Editing a nanobody against the toxin RelE

The target is the addiction module toxin RelE, from Bacteria candidate phyla: MYELRFHPQVDKELGDLPKLARQATKKIHFPKIASSPFEASKPLSGPRRKFRKYVFSHKGVSYRIVYEIDRDVEVVYVLMVGKREGFYERLKRRVKGG

The starting binder is a nanobody, numbered sequentially along its chain: QVKLEESGGGLVQAGGSLRLSCAASGSTSDIYVMGWFRQAPGKEREFVADIFVGWGKTYYADSVKGRFTIYRDNYKNTVYLQMNSLKPEDTAVYYCNARSLLEVERYWGQGTQVTVSS

The predicted pose of the binder on its target:
């Protein structure tokens, strides 16, 4: 079972979610990622393919969790959480490169 | 490329303290986390502590919580591991590591020996 490590901006992003979506993220989706991080998601495309994207819907709204897996120490670095809109722009700023 | 240089290891009696340093040089602007791992003879390398660059958020292995503190110098690409209340079980080679947002590979230092005697 992988240990999750959260980028500090993820703490802020979780706080910005509706209460029930935040609870579902913490109680359902983070545990699923921790137990099966490779199976739970798909790699991003192109130059960002070392990052993985987990997608879920909650009350008709689609959410994304972006993370990177460190197999050697069984850690998942969670880098972003949020809705589909504006997600790509936030990831771009954190990836720095272009 | 990023180079990591560790220092500060040594021999110390149980209950004592040491501070490890890891200086990063080269193309460091995309490093988002730095940390420490350790490896005792005959054991697998294990996680000790991580720090997220810029914000200073930290994570610790359960075995070192309350005794070890990881922190970073704001003006240098240097991370420190303050190790207090050392035990013989802490004896290991300590490795600095870093992860980049842009590069696939993790960076590792050469390791520094910490030996805790009874």
């Amino acid at each position: 079972m992988y240990e999750l490590r959260f980028h500090p901006q993820v703490d802020k992003e979780l706080g910005d979610l509706p209460k029930l979506a935040r609870q579902a993220t913490k109680k359902i989706h983070f545990p699923k990622i921790a137990s099966s991080p490779f199976e739970a998601s798909k790699p991003l495309s192109g130059p960002r393919r070392k990052f993985r994207k987990y997608v879920f819907s909650h009350k008709g709204v689609s959410y994304r969790i972006v993370y990177e897996i460190d197999r050697d120490v069984e850690v998942v670095y969670v880098l972003m959480v949020g809705k589909r809109e504006g997600f790509y722009e936030r990831l771009k700023r954190r990836v720095k490169g272009g | 490329q990023v180079k990591l240089e560790e220092s500060g290891g040594g021999l110390v009696q149980a209950g004592g303290s040491l501070r490890l340093s890891c200086a990063a040089s080269g193309s460091t602007s995309d490093i988002y986390v730095m940390g420490w791992f350790r490896q005792a003879p005959g054991k697998e390398r294990e996680f000790v502590a991580d720090i997220f660059v810029g914000w200073g958020k930290t994570y610790y292995a359960d075995s070192v919580k309350g005794r070890f503190t990881i922190y970073r110098d704001n003006y240098k690409n240097t991370v420190y591991l303050q190790m207090n209340s050392l035990k013989p079980e802490d004896t290991a080679v300590y490795y600095c590591n870093a992860r980049s947002l842009l590069e696939v590979e993790r960076y590792w230092g050469q390791g520094t020996q910490v030996t805790v005697s009874s």

All structures and outcomes here are computer predictions of binding, and none has been measured.

1. What happens with W to L at position 55 in CDR2 and E to G at position 105 in CDR3? The pair ranks better than the start, and the result becomes the working design. The bulky W55 lies across the target's H7, P8 and Q9, whereas leucine keeps only P8, so a compact nonpolar side chain seems sufficient here. Position 105 has no lasting contact with the target before or after. Because the edits arrive together, neither can take the credit.

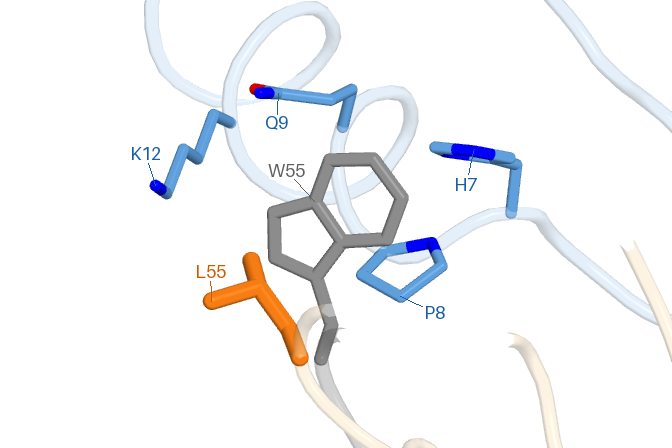
W to L at position 55 near the target's H7, P8, Q9 and K12, with the old side chain in gray, the new one in orange and target residues in blue. Each close-up shows one of several predicted models, with close polar atoms joined by dashes; some don't hold up in repeat predictions, and the text doesn't count them.

2. How does G to Q at position 54, in CDR2, fare? It is computed to be favorable and is carried forward. Glycine has no side chain to offer the target, while glutamine reaches H7 and Q9. A long, polar side chain probably suits these polar neighbors and adds contact where there was none.

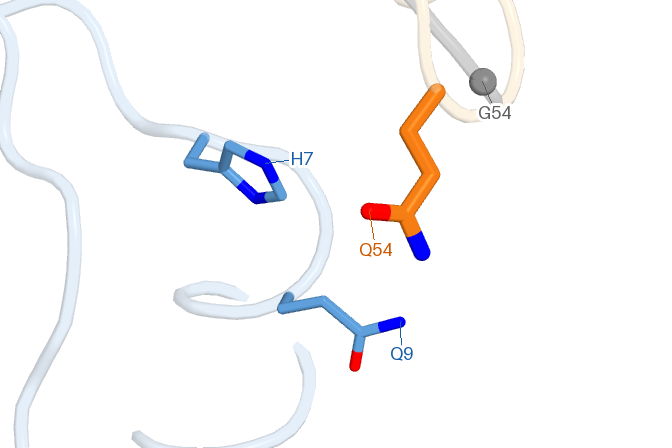
G to Q at position 54, with the target's H7 and Q9.

3. What about Q back to G at position 54, along with S to G at position 100 in CDR3? This ranks worse, and the working design stays as it is. The contact with the target's H7 and Q9 disappears, while position 100 still hydrogen bonds to the target's K50 through its backbone. Given the previous trial, losing the glutamine is the likelier cause.

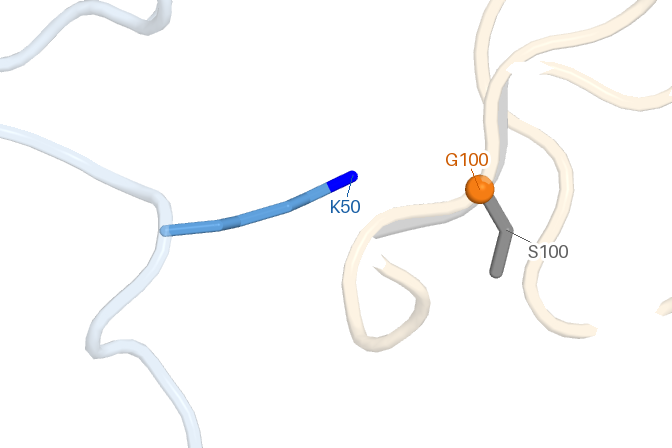
S to G at position 100, with the target's K50.

4. Does S to Y at position 29, in CDR1, make a difference? It ranks about the same and is not kept. Serine only grazes the target's K96, and tyrosine finds no steady partner. The position seems to lie at the rim of the interface, where a larger ring alone adds little.

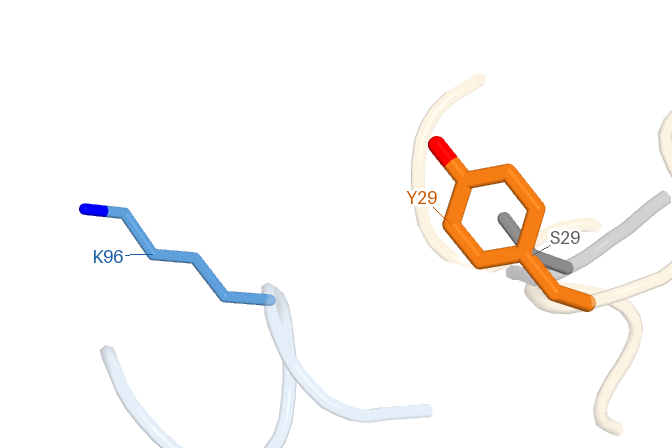
S to Y at position 29, with the target's K96.

5. What comes of three CDR2 edits, F to Y at position 52, Q to G at position 54 and K to G at position 57? The variant ranks far worse and is dropped. It cannot be placed reliably on the target, so only the old contacts offer clues. F52 rests against the target's R5, F6, H7, P8 and Y77, and Q54 meets H7 and Q9. K57 lies along P8, hydrogen bonds to the backbone of F6 and forms a salt bridge with D11. All three edits disturb the same patch, and their effects cannot be separated.

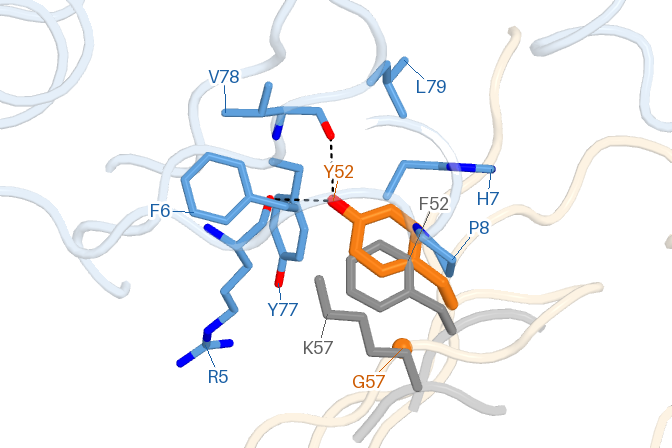
F to Y at position 52 and K to G at position 57, with the target's R5 to P8 and Y77 to L79.

6. And L to S at position 55? This single edit is computed to be strongly unfavorable, so leucine stays. Serine still touches the target's P8, but the binder's K57 loses both its contact with P8 and its hydrogen bond to the backbone of F6. Tryptophan and leucine each accommodate that arrangement, which suggests that nonpolar bulk at 55 covers the proline and helps hold the nearby lysine in place.

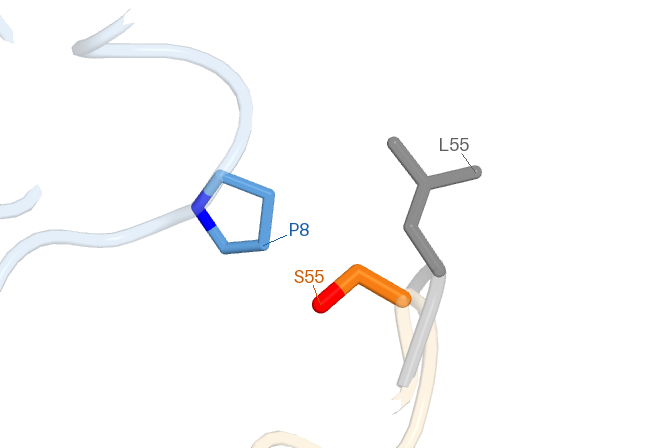
L to S at position 55, with the target's P8.

7. Where do S to G at position 100 and E to S at position 103, both in CDR3, leave the design? It ranks better, and both edits join the working design. Each position hydrogen bonds to the target's K50 through its backbone, before and after. The one new feature is that the binder's R99 comes close to K50, a meeting of positive charges that would not ordinarily help. Smaller side chains may let the loop settle more comfortably, but the contacts do not explain the gain.

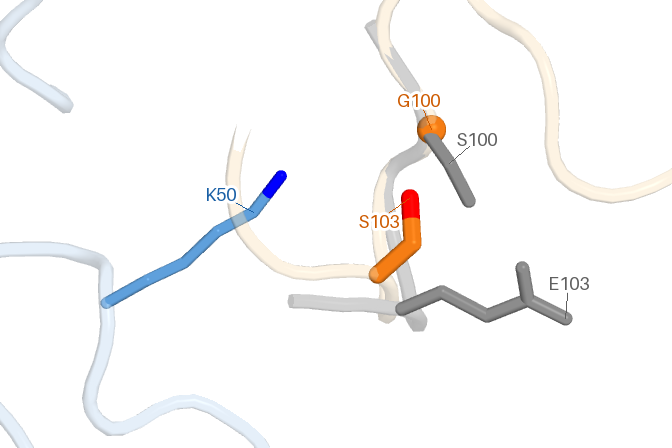
S to G at position 100 and E to S at position 103, with the target's K50.

8. What is the effect of F to Y at position 52 combined with L to F at position 102 in CDR3? Together they rank far worse and are discarded. No dependable complex is predicted. In the working design, F52 sits against the target's R5 to P8 stretch and Y77, and L102 touches V95. Either the added hydroxyl or the larger ring could spoil the fit, though tyrosine at 52 is shared with trial 5.

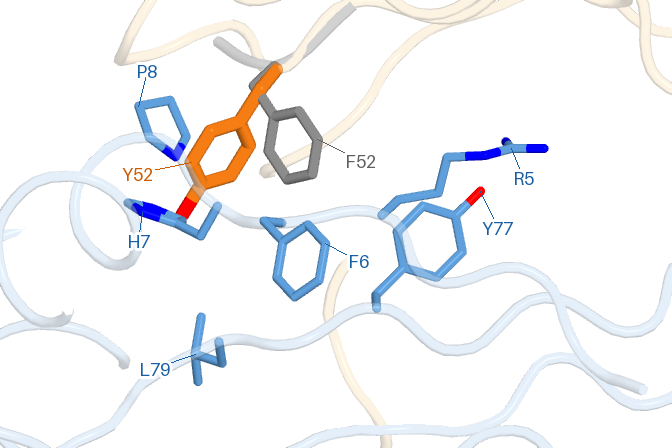
F to Y at position 52, laid onto the earlier design's pose, with the target's R5 to P8, Y77 and L79.

9. How does the design respond to V to P at position 104, in CDR3? The ranking is essentially unchanged, and valine remains. Neither residue makes a consistent contact with the target. Proline restricts the backbone, and the loop apparently accepts that restriction without benefiting from it.

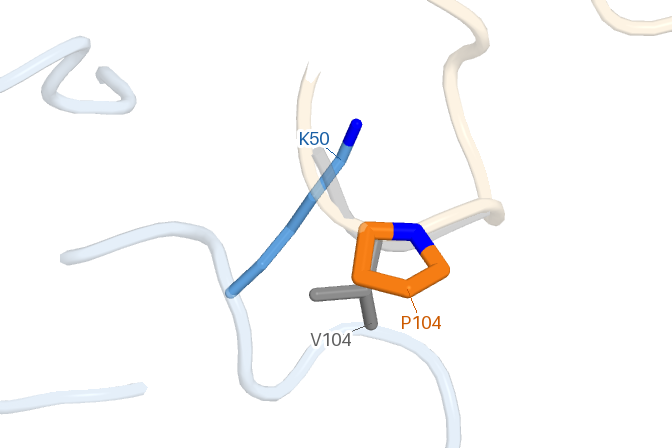
V to P at position 104, with the target's K50.

10. What does D to Q at position 50, in CDR2, do? It is computed to be roughly neutral and is not adopted. The binder's D50 forms a salt bridge with the target's R5 and a hydrogen bond with Y77. Glutamine gives up the charge but hydrogen bonds to both and leans against Y77. Elsewhere, the binder's R106 gains a salt bridge with the target's D72, and its V33 loses touch with Y77. These exchanges may balance out, and a negative charge at 50 appears dispensable when hydrogen bonds replace it.

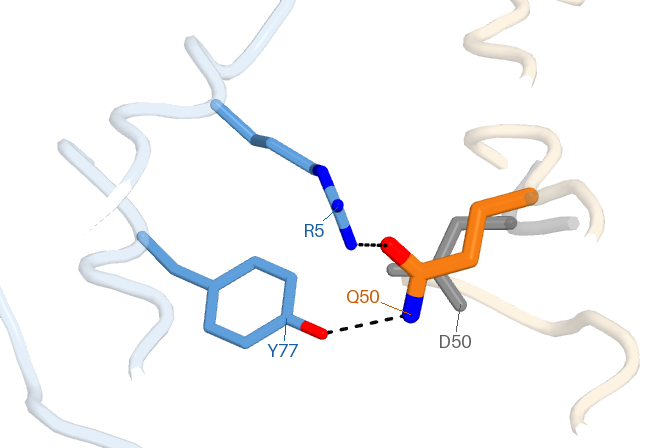
D to Q at position 50, with the target's R5 and Y77.

11. What follows from R to P at position 99, G to Y at position 100 and R to S at position 106, all in CDR3? The set is computed to be highly unfavorable and is left behind. Its placement on the target is uncertain. In the working design, R99 forms salt bridges with the target's E68 and D70, while R106 pairs with D70 and hydrogen bonds to Y77. Removing both arginines plausibly leaves this acidic patch without partners. Proline and tyrosine could also distort the loop where position 100 bonds to the target's K50, so no single edit can be blamed.

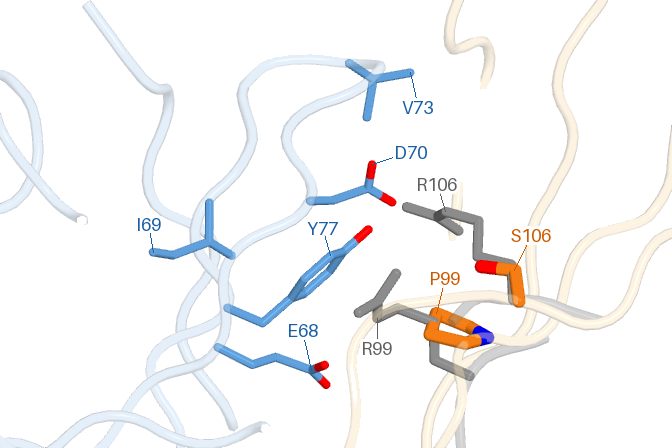
R to P at position 99 and R to S at position 106, laid onto the earlier design's pose, with the target's E68, I69, D70, V73 and Y77.

12. How about D to R at position 50, L to F at position 55 and R to Y at position 99? This combination ranks far worse, with no clear binding mode predicted, and is set aside. Arginine at 50 would put a positive charge beside the target's R5, and tyrosine at 99 cannot form the salt bridges to E68 and D70. Phenylalanine next to the target's P8 seems the least suspect, since the larger tryptophan fits there in the starting design. None of the three is tested apart.

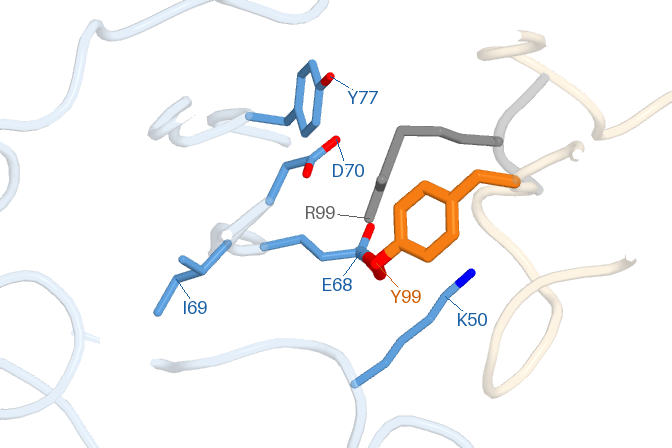
R to Y at position 99, with the target's K50, E68, I69, D70 and Y77.

13. What does F to Y at position 52 do by itself? It ranks far worse, so phenylalanine is retained. One added hydroxyl is enough to leave the prediction without a trustworthy arrangement of the two proteins. The ring is enclosed by the target's R5, F6, H7, P8 and Y77, which probably leave neither room nor a suitable partner for a polar tip. This edit could by itself account for trials 5 and 8, so those say little about the edits that accompany it.

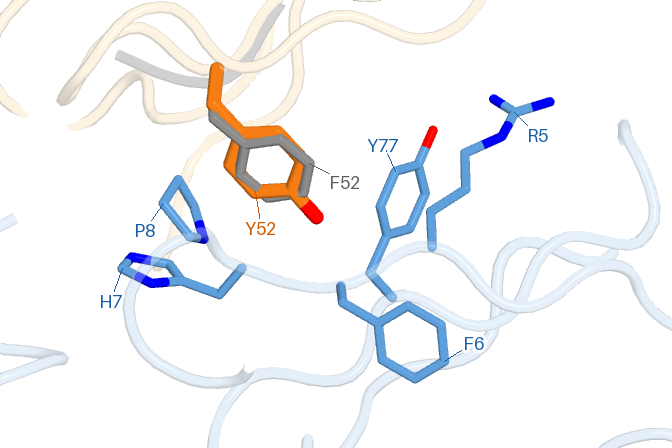
F to Y at position 52, with the target's R5 to P8 and Y77.

14. What results from Y to E at position 32 in CDR1, D to Y at position 50 and G to A at position 100? The trio is computed to be strongly unfavorable and goes no further. Its position on the target is unresolved. Y32 hydrogen bonds to the target's E68, and a glutamate there would face a like charge. Tyrosine at 50 may be too bulky for the space by the target's R5 and Y77, where aspartate and glutamine both fit. Alanine seems the mildest edit, as serine and glycine both maintain the backbone bond from 100 to the target's K50, but the causes remain entangled.

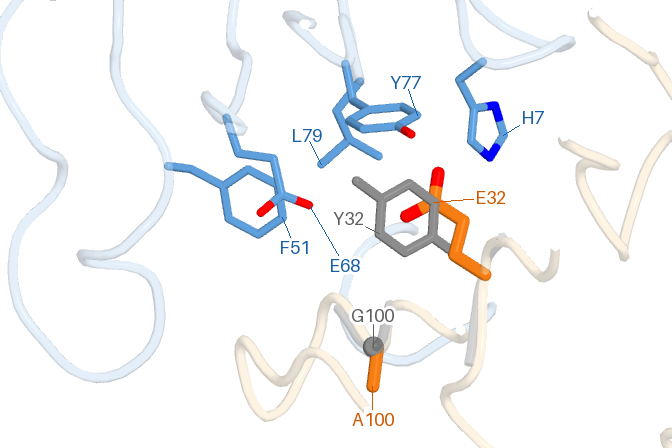
Y to E at position 32 and G to A at position 100, laid onto the earlier design's pose, with the target's H7, F51, E68, Y77 and L79.

15. What happens when S to Y at position 29 and V to L at position 33, in CDR1, accompany V to P at position 104? The variant ranks better and becomes the working design. Like valine, L33 rests on the target's Y77, while Y29 just brushes V95 and P104 skims K50. Other contacts shift: the binder's Y32 gains F51 and L79 and its Q54 gains contact with H7, while its F52 leaves R5, L101 leaves L79 and L102 leaves V95. The edits at 29 and 104 are each neutral alone, so the longer leucine may be reseating the loops, although a joint effect is also possible.

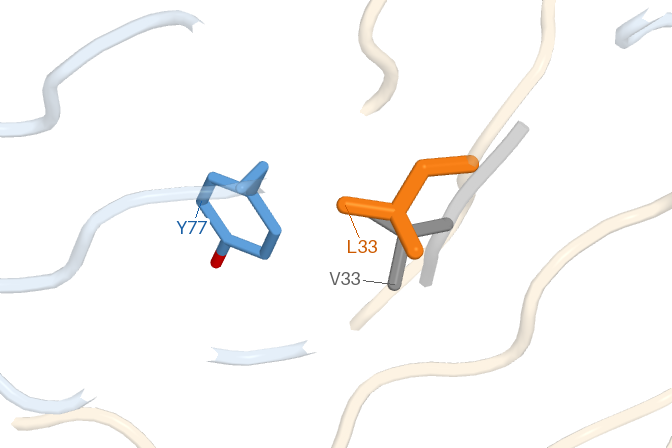
V to L at position 33, with the target's Y77.

16. Does L to M at position 102 alter the prediction? The ranking hardly moves, and leucine is kept. The binder's L102 now lies against the target's P47 and R48, and methionine does the same. Either nonpolar chain seems able to cover the proline ring and the hydrocarbon part of the arginine.

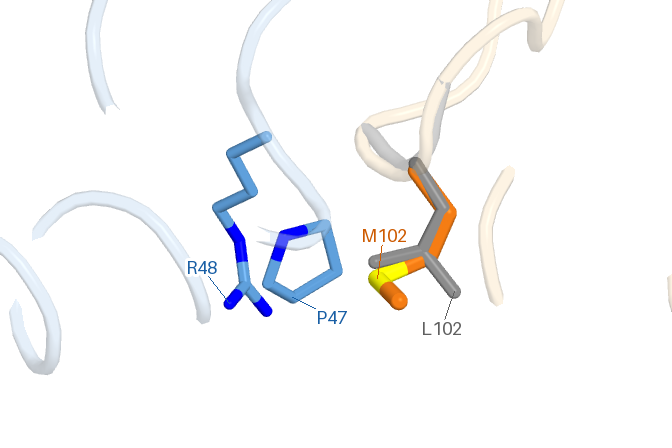
L to M at position 102, with the target's P47 and R48.

17. What is the outcome of Q to G at position 54 together with K to G at position 57? The pair ranks far worse and is not carried forward. In the working design, Q54 touches the target's H7 and hydrogen bonds to Q9 and to the backbone of R93 and V95. K57 engages the F6 backbone, P8 and D11. The glycines manage only glancing contact with the target's G97 and P8. The binder's Y32 picks up V95 and its L55 picks up Q9, but these apparently cannot replace the lost hydrogen bonds and salt bridge.

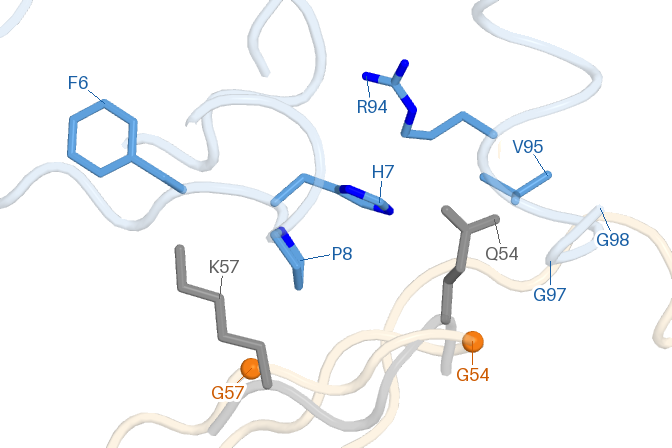
Q to G at position 54 and K to G at position 57, with the target's F6 to P8, R94, V95, G97 and G98.

18. And what of K to L at position 57? The edit is computed to be very unfavorable, leaving no convincing complex, and lysine stays. Leucine could in principle cover the target's P8, but it has no amino group for the F6 backbone or for D11. Together with the glycine variants, this suggests that the position needs both reach and a charged, hydrogen-bonding tip.

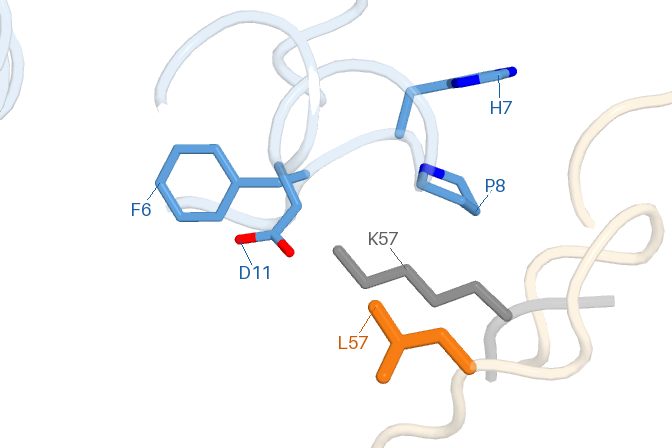
K to L at position 57, with the target's F6, H7, P8 and D11.

The best design overall is the one from trial 15, which ranks far better than the start and has a confidently predicted interface. It carries Y29, L33, Q54, L55, G100, S103, P104 and G105.

Its sequence is: QVKLEESGGGLVQAGGSLRLSCAASGSTYDIYLMGWFRQAPGKEREFVADIFVQLGKTYYADSVKGRFTIYRDNYKNTVYLQMNSLKPEDTAVYYCNARGLLSPGRYWGQGTQVTVSS

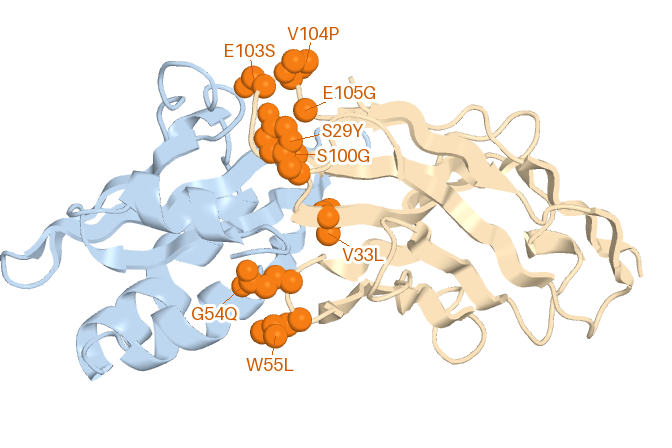
The whole final complex, with the target in pale blue, the binder in pale orange and the side chains that differ from the start as orange spheres.

So what does this target want from a binder? The predictions most clearly favor a CDR2 fitted to the target's R5 to D11 stretch. That means phenylalanine at 52, a long polar side chain such as glutamine at 54, nonpolar bulk such as leucine at 55, and lysine at 57 to reach the F6 backbone and D11. At 50, aspartate or glutamine can link the target's R5 and Y77.

On the target's E68, D70 and Y77 patch, the favored design keeps the binder's Y32, L33, R99 and R106, though these are only ever edited in groups. Small residues at 100, 103 and 105 accompany backbone hydrogen bonds to the target's K50, and S103 also bonds to the backbone of P47, R49 and K50. The binder's L101 meets the target's F51, K92 and V95, and either leucine or methionine serves at 102. Edits at 29 and 104 matter little alone.

The predictions argue most firmly against tyrosine at 52, serine at 55 and leucine at 57, and they prefer glutamine to glycine at 54. With less certainty, they also disfavor arginine or tyrosine at 50, an acid at 32, and removing the CDR3 arginines that face the target's acidic patch.